Antibody variants against ribonuclease P protein component 4

The target is ribonuclease P protein component 4 from Sulfolobaceae: MRRKNQIKKRIIELIELAYNTAKSGNLELAREYVKLAEMYSRKGKVEIPLKYKRMFCRKCYTPLIIGVTERRRMRSKILIRTCLICNWQRRYVLSGNKRSDKENES

The starting antibody Fv, with its heavy chain (HC) and light chain (LC) each numbered sequentially, is: VH: QVQLVQSGAEVKKPGASVKVSCKASGYTFTDHAIHWVRQAPGQGLEWMGYIIPLFDYTKYNEKFKGKATMTSDTSASTAYMELSSLRSDDTAVYYCARFDEGGYVPMHYWGQGTTVTVSS VL: DIVMTQSPSTLSASVGDRVTITCKASQSIYDGLAWYQQKPGKAPKLLISDAKKLQSGVPSRFSGSGSGTEFTLTISSLQPDDFATYFCQQDKDVPTTFGQGTKLEIK

Folding the sequences together gives this model.
């Protein structure tokens, strides 16, 4: 059904808007855009693409901006990201294949 | 090039307050949090919290809630920390600090420290 | 809060000695440990991050080891410039916490 593709496009637009809104200094509005994107995902039964799931804190919905709202640490083969607003951590286990290389792009 | 320059030493009486400044240069002030760390005479370091100037957002170590107030002035690229109701055990050197450019390395840049002495 | 315990509190050594300082965490911090050097009247200087990563401009005689709960800072051949106080820091959890320090004195 083509409606799921339109819902997905809207989710992506909202998360990108949230990121830019946070970078301009409006954290509370940015969070509302993330919450709206999550609502579209849930109601539309459309997964948020992994790239965009990684753009915000899953606990407090803060867009993650390196050095501003998050810090990153490499612990052996584990990437640890910490939200500086609520201190929630998410761990990413790095693999020794091409998927690991894509995740280390930056 | 990144520099954090703090205000000068302060001598205060118990019950007074003090406001320490930390002027940042060599980078875009709103791109990084500013951390505050204290060191009592002859003792180790204690993390007090940080401010994220972009949002005027503060996170305090529970030990210092109600004692410390962190603010910033983005137009002056300056962070501030105010200590209220000073007691003799607030005597310490107070540092501001910042992570590296990518936020991957802990406190890489430090101010020179501001000595606050509380005596009767 | 994660408690960081350093040993020894004070260490006397001579130029040329191999020096080892230990830091223990009250729970696993993986490799989330930093080492700082502080000279009297000066701010701390970051030497090592992520337990083992030597910072730019830090002499190669400094090295870090360990993971989990036990960590060491080693100075392979002590130089006059190395007499200072050394601190470890865990940066895994908030609040970030420091060891009480090890004062390295000339014998």
């Amino acid at each position: 059904m083509r409606r799921k593709n339109q819902i997905k496009k809207r989710i992506i637009e909202l998360i990108e808007l949230a990121y830019n809104t946070a970078k301009s200094g409006n954290l509370e509005l940015a969070r509302e855009y993330v919450k709206l994107a999550e609502m579209y995902s849930r109601k539309g039964k459309v997964e948020i693409p992994l790239k965009y799931k990684r753009m915000f804190c899953r606990k407090c919905y803060t867009p993650l901006i390196i050095g501003v709202t998050e810090r990153r640490r490499m612990r052996s083969k584990i990437l640890i990201r910490t939200c500086l607003i609520c201190n929630w951590q998410r761990r990413y286990v790095l693999s020794g294949n091409k998927r690991s290389d894509k995740e280390n792009e930056s | 090039q990144v520099q954090l320059v703090q205000s000068g030493a302060e001598v205060k009486k118990p019950g007074a307050s003090v406001k320490v400044s930390c002027k940042a240069s060599g980078y875009t002030f709103t791109d990084h949090a500013i951390h505050w760390v204290r060191q009592a005479p002859g003792q180790g370091l204690e993390w007090m919290g940080y401010i994220i100037p972009l949002f005027d957002y503060t996170k305090y170590n529970e030990k210092f809630k109600g004692k410390a107030t962190m603010t910033s002035d983005t137009s002056a690229s300056t962070a501030y920390m105010e200590l209220s109701s000073l007691r003799s055990d607030d005597t310490a050197v107070y540092y501001c600090a910042r992570f590296d450019e990518g936020g991957y390395v802990p406190m890489h840049y430090w101010g020179q420290g501001t000595t606050v002495t509380v005596s009767s | 809060d994660i408690v960081m315990t350093q040993s020894p509190s004070t260490l006397s050594a001579s130029v040329g000695d191999r020096v080892t300082i230990t830091c223990k965490a009250s729970q696993s911090i993986y490799d989330g440990l930093a080492w700082y050097q502080q000279k009297p009247g000066k701010a701390p200087k970051l030497l090592i991050s992520d337990a083992k990563k030597l910072q730019s401009g830090v002499p190669s005689r400094f090295s870090g080891s360990g993971s989990g709960t036990e960590f060491t800072l080693t100075i392979s051949s002590l130089q006059p410039d190395d007499f200072a106080t050394y601190f470890c820091q865990q940066d895994k959890d908030v609040p970030t916490t420091f060891g009480q320090g090890t004062k390295l004195e000339i014998k």

All structures and binding changes described here are computational predictions, not experimental observations.

The first trial takes the starting design as the template and makes LC Asp93→Ile in CDR-L3, where the aspartate only grazes target Arg71. The variant is predicted to bind far worse, and the template stays. No reliable bound arrangement emerges, so the contacts cannot explain the loss. A branched, hydrophobic residue may disturb the loop's shape.

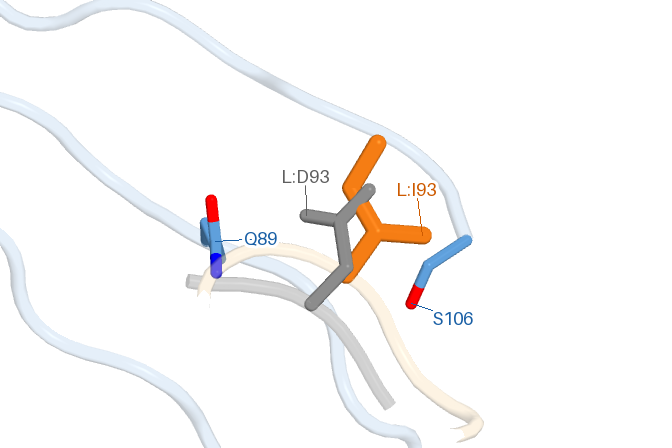
LC Asp93→Ile is shown with target Gln89 and Ser106, with the old side chain in gray, the new one in orange and target residues in blue. Throughout, dashed lines are the polar contacts of just the one model drawn; only those that persist from model to model count as bonds in the text.

Trial 2 pairs HC Ile52→Phe with HC Gly103→Trp. The isoleucine, in CDR-H2, rests against target Val68, while the glycine backbone, in CDR-H3, hydrogen-bonds to target Arg73. This binder should bind much less avidly than the template, and both edits are dropped. Its placement on the target is uncertain. Either larger side chain could cause crowding, but the trial does not separate them.

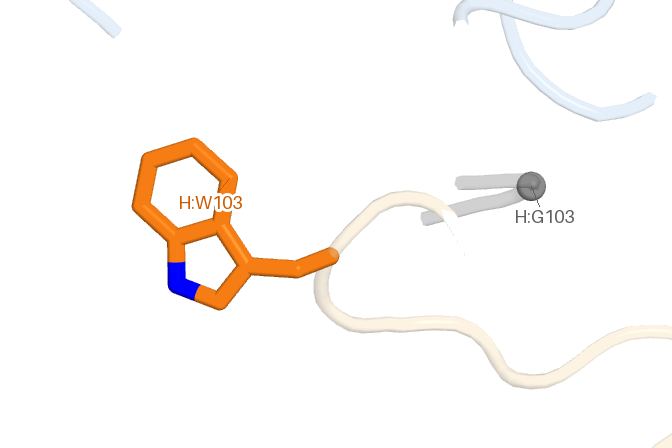
HC Gly103→Trp is shown with the variant laid onto the template's pose.

Trial 3 makes LC Lys52→Asp in CDR-L2, where the lysine has no lasting target contact. With this edit, predicted binding goes up, and the variant becomes the template. The aspartate makes no steady contact either, although backbone hydrogen bonds shift from target Arg71 to Arg72 and Arg73. Reversing the charge plausibly suits this arginine-rich surface even at a distance.

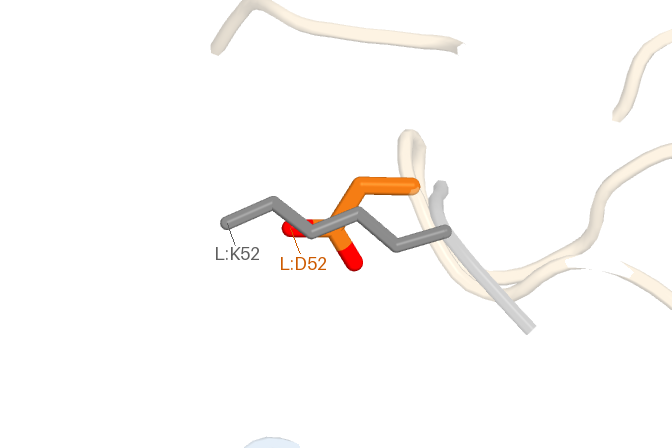
LC Lys52→Asp is shown with no target residue close enough to draw.

Trial 4 makes LC Pro95→Glu in CDR-L3, again at a residue without steady target contact. Compared with the template, the variant is predicted to bind tighter, so it takes over. The glutamate also stays free of the target, while the backbone hydrogen bonds that shifted in trial 3 revert. Removing the proline may let the loop settle more favorably.

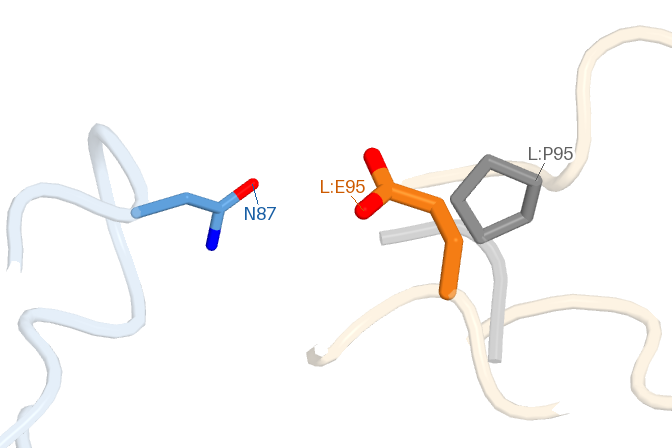
LC Pro95→Glu is shown with target Asn87.

Trial 5 combines HC Gly102→Tyr and HC Met107→Gln in CDR-H3 with LC Lys92→Tyr in CDR-L3. The glycine brushes target Ile66, the methionine has no steady partner, and the lysine backbone hydrogen-bonds to target Arg71 and Gln89. What follows is a predicted enhancement of binding, and all three edits enter the template.

HC Tyr102 lies against target Ile66 and Gly67, while HC Gln107 remains unengaged. LC Tyr92 keeps the backbone bond to target Arg71, loses that to Gln89 and hydrogen-bonds to Arg91. The tyrosines may outweigh contacts that neighboring CDR-H3 residues lose with target Arg72 and Arg73, but no single edit can be credited.

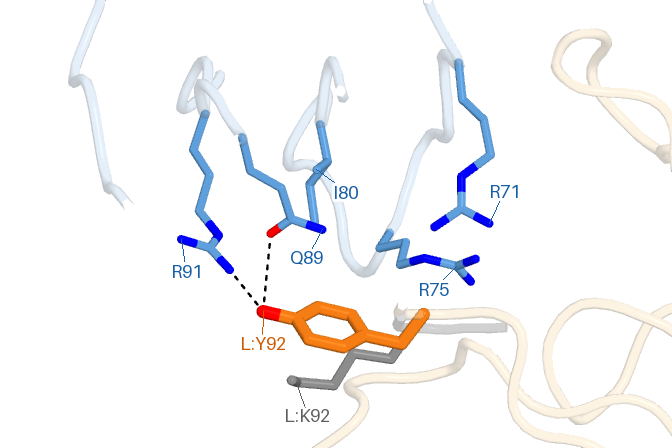
LC Lys92→Tyr is shown with target Arg71, Arg75, Ile80, Gln89 and Arg91.

Trial 6 makes LC Gly32→Asp in CDR-L1, where the glycine just reaches target Arg75. For this variant, the modelled interface binds far worse, and the edit is discarded. The aspartate does form salt bridges with target Arg73 and Arg75. However, LC Asp91 loses its bridge to that same Arg75, LC Tyr30 leaves it too, and HC Lys59 loses its bond to target Asn87. The new side chain seems to displace established partners, so even a complementary charge can be costly.

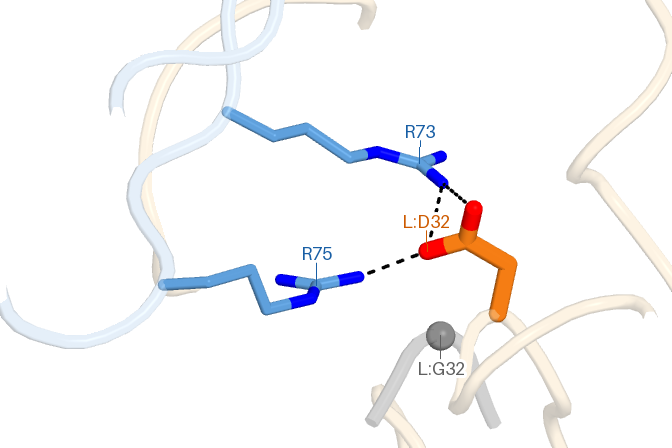
LC Gly32→Asp is shown with target Arg73 and Arg75.

Trial 7 pairs HC Tyr50→His in CDR-H2 with HC Pro106→Asn in CDR-H3. The tyrosine presses against target Leu84 and hydrogen-bonds to its backbone, and the proline rests on target Arg73. This binder is expected to bind less avidly than the template, which is retained. The histidine scarcely reaches target Leu84, and the asparagine has no steady contact. Lost packing at either site could explain the decline.

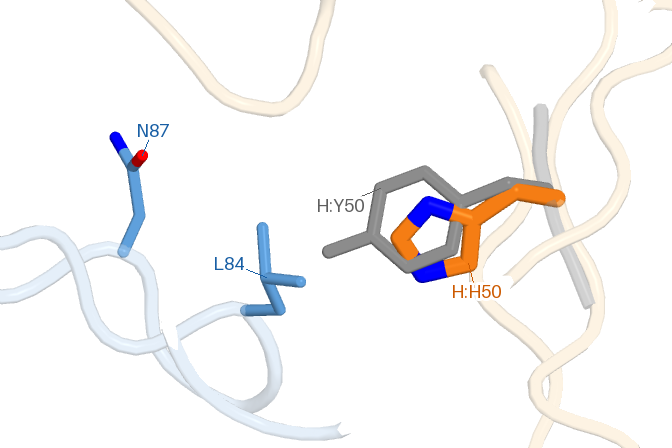
HC Tyr50→His is shown with target Leu84 and Asn87.

Trial 8 makes HC Glu101→Met in CDR-H3 and LC Val94→Gln in CDR-L3. The glutamate lies against target Gly67 and Arg71, with its backbone bonded to Arg72 and Arg73. The valine touches target Arg71 and Leu84. When both edits are applied, computed binding goes down, and neither is kept.

The methionine preserves the backbone bonds and trades target Gly67 for Leu84, while the glutamine trades packing on target Arg71 for a hydrogen bond to Asn87. Removing a negative charge beside the arginines is one possible cost, and replacing the compact valine is another.

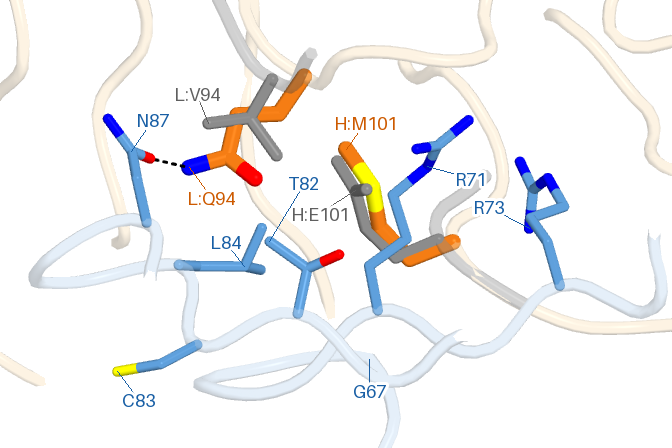
HC Glu101→Met and LC Val94→Gln are shown with target Gly67, Arg71, Arg73, Leu84, Asn87 and nearby residues.

Trial 9 pairs HC Asp31→Trp with LC Asp31→Ser. The HC aspartate, in CDR-H1, skims target Gly67 and Val68, whereas the LC aspartate, in CDR-L1, forms a salt bridge with target Arg75. Against the template, the variant is predicted to bind much more weakly and is set aside. The tryptophan meets target Ile65 and Val68, but the serine only brushes Arg75 and Ser76. The missing salt bridge is a likely contributor, though the bulky tryptophan may also hurt.

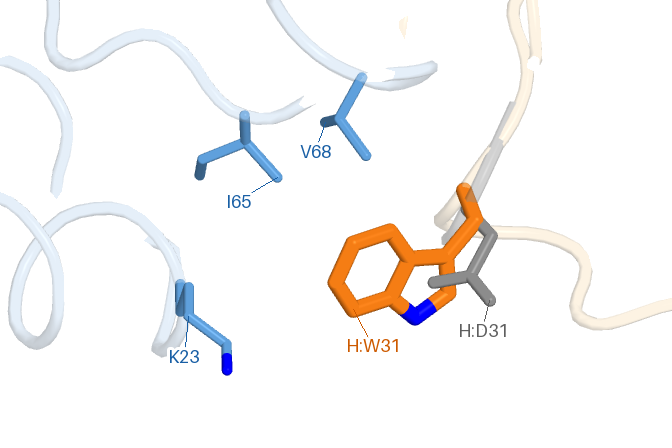
HC Asp31→Trp is shown with target Lys23, Ile65 and Val68.

Trial 10 makes LC Glu95→Tyr, replacing a glutamate that now lightly touches target Asn87. The predicted result is essentially no net effect on binding, so the glutamate stays. The tyrosine rests against and hydrogen-bonds to target Asn87, while HC Lys59 switches from that residue to the backbone of target Ile85. Since such different side chains serve about equally, the gain in trial 4 may owe more to losing proline than to adding charge.

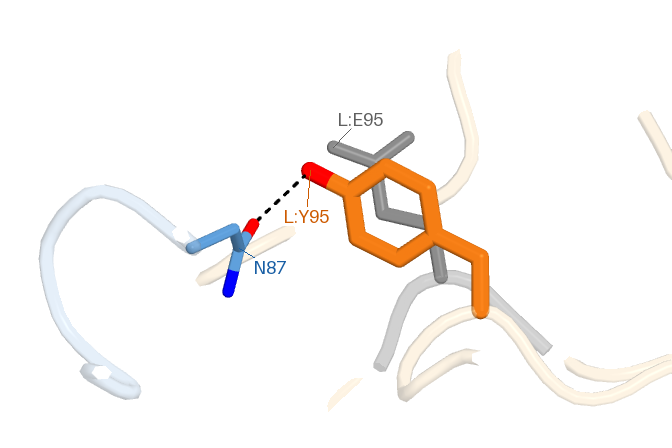
LC Glu95→Tyr is shown with target Asn87.

Trial 11 makes LC Asp91→Tyr in CDR-L3, where the aspartate forms salt bridges with target Arg73 and Arg75. The resulting interface is predicted to bind far worse, and the template stands. The tyrosine keeps a backbone bond to target Arg71 and leans on Arg73, but the bridges disappear. New contacts elsewhere in the loop apparently cannot replace a well-placed carboxylate.

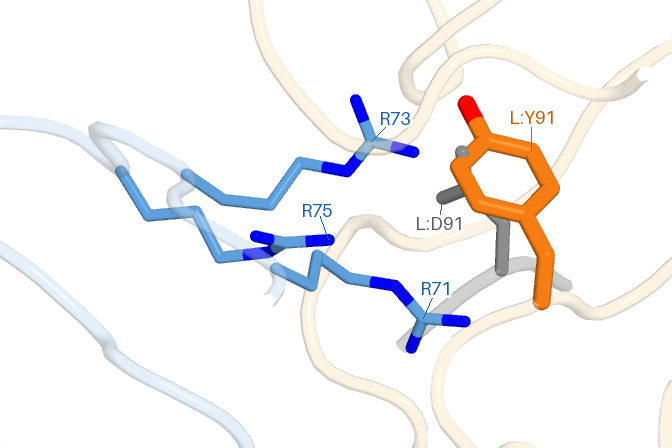
LC Asp91→Tyr is shown with target Arg71, Arg73 and Arg75.

Trial 12 combines HC Phe55→Trp and HC Tyr57→Leu in CDR-H2. The phenylalanine nestles among target Ala22, Gly25, Leu27, Val68 and Thr69, and the tyrosine covers target Ile85 and hydrogen-bonds to its backbone. This binder should bind far less avidly than the template and is not carried forward. The model gives no dependable pose. Tryptophan may be too large for its niche, and leucine lacks the hydrogen-bonding hydroxyl, so either could be responsible.

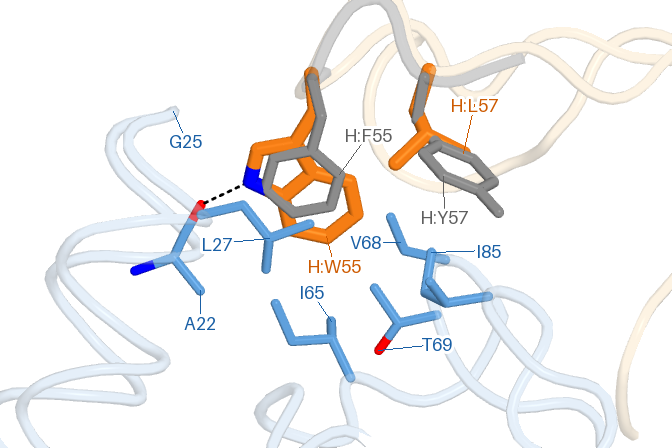
HC Phe55→Trp and HC Tyr57→Leu are shown with target Ala22, Gly25, Leu27, Ile65, Val68, Thr69 and Ile85.

Trial 13 pairs HC Ala33→Tyr with HC Phe55→Tyr. The alanine, in CDR-H1, hardly reaches target Gly67, and the phenylalanine occupies the niche just described. With these edits, predicted binding rises, and both join the template.

HC Tyr33 fits against target Gly67 and Leu84, and its backbone hydrogen-bonds to that of Gly67. HC Tyr55 keeps the ring's contacts and adds a hydrogen bond to the backbone of target Ala22. Both plausibly improve the fit, although their shares are unknown.

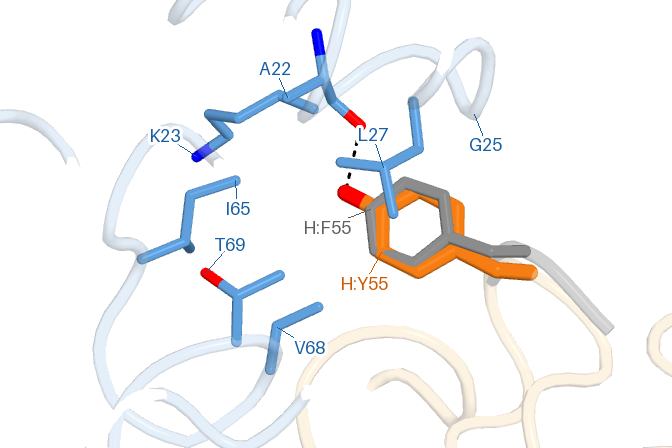
HC Phe55→Tyr is shown with target Ala22, Lys23, Gly25, Leu27, Ile65, Val68 and Thr69.

Trial 14 makes HC Tyr104→Leu in CDR-H3, where the ring lies against target Ile66. Variant and template are predicted to bind about equally, so the tyrosine remains. The leucine has no persistent target contact, which suggests that the ring's packing contributes little.

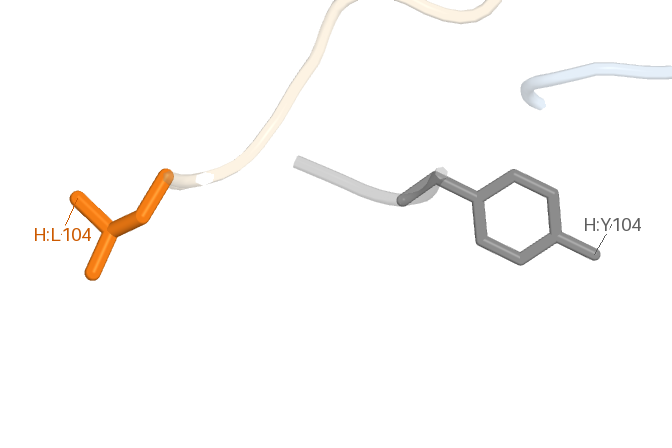
HC Tyr104→Leu is shown with the template laid onto the variant's pose.

Trial 15 combines HC Tyr33→Asp with HC Leu54→Ile. The tyrosine contacts target Gly67 and Leu84, and the leucine, in CDR-H2, spans target Lys23, Gly25 and Val68. What follows is a large predicted impairment of binding, and the edits are dropped. The aspartate only grazes the tyrosine's partners, the isoleucine retains just target Gly25, and LC Asp91 loses its bridge to target Arg75. Reduced packing probably matters, but neither edit is tested alone.

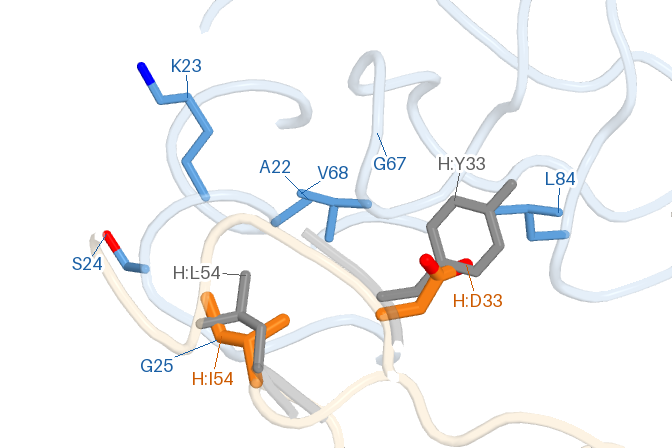
HC Tyr33→Asp and HC Leu54→Ile are shown with target Ala22 through Gly25, Gly67, Val68 and Leu84.

The best design overall is the template from trial 13, which is predicted to bind far better than the start. It carries HC Ala33→Tyr, Phe55→Tyr, Gly102→Tyr and Met107→Gln, together with LC Lys52→Asp, Lys92→Tyr and Pro95→Glu.

Its sequence is: VH: QVQLVQSGAEVKKPGASVKVSCKASGYTFTDHYIHWVRQAPGQGLEWMGYIIPLYDYTKYNEKFKGKATMTSDTSASTAYMELSSLRSDDTAVYYCARFDEYGYVPQHYWGQGTTVTVSS VL: DIVMTQSPSTLSASVGDRVTITCKASQSIYDGLAWYQQKPGKAPKLLISDADKLQSGVPSRFSGSGSGTEFTLTISSLQPDDFATYFCQQDYDVETTFGQGTKLEIK

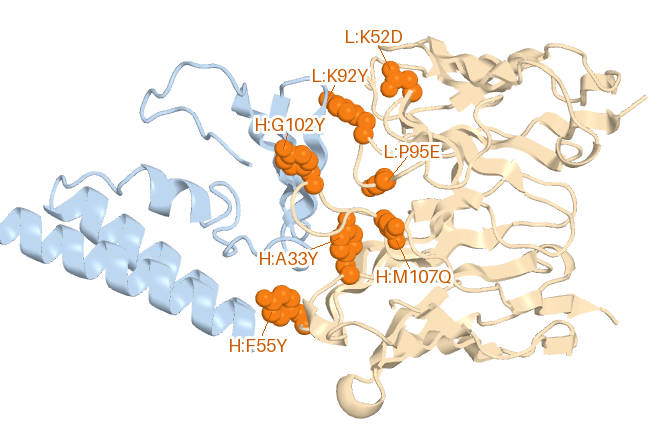
The whole final complex is shown with the target in pale blue, the binder in pale orange and the side chains that differ from the start as orange spheres.

Against this target, the predictions favor well-placed acidic side chains along the arginine-rich strand. In the final model, LC Asp91 bridges target Arg73 and Arg75, HC Glu101 pairs with the former, and LC Asp31 and Asp50 pair with the latter. Nearby, aspartate is favored over lysine at LC 52, and glutamate or tyrosine over proline at LC 95.

Around these charges, the predictions favor close packing, often by tyrosines that also hydrogen-bond. HC Tyr33, Tyr50, Tyr55 and Tyr57 engage the target backbone at Gly67, Leu84, Ala22 and Ile85, respectively, while aliphatic HC Ile52 and Leu54 cover target Val68. HC Tyr102 now lies along target Arg72 to Met74 and Leu79, and LC Tyr92 reaches target Ile80 and Arg91. These preferences are less certain because they come from combined edits.

The predictions most clearly disfavor replacing LC Asp91 with tyrosine, LC Asp93 with isoleucine or LC Gly32 with aspartate. The combined trials also caution against extra bulk at HC 31, 52 and 103, tryptophan at HC 55, and smaller side chains at HC 33, 50 and 57 or LC 31. A new contact appears most useful when it leaves the existing salt bridges intact.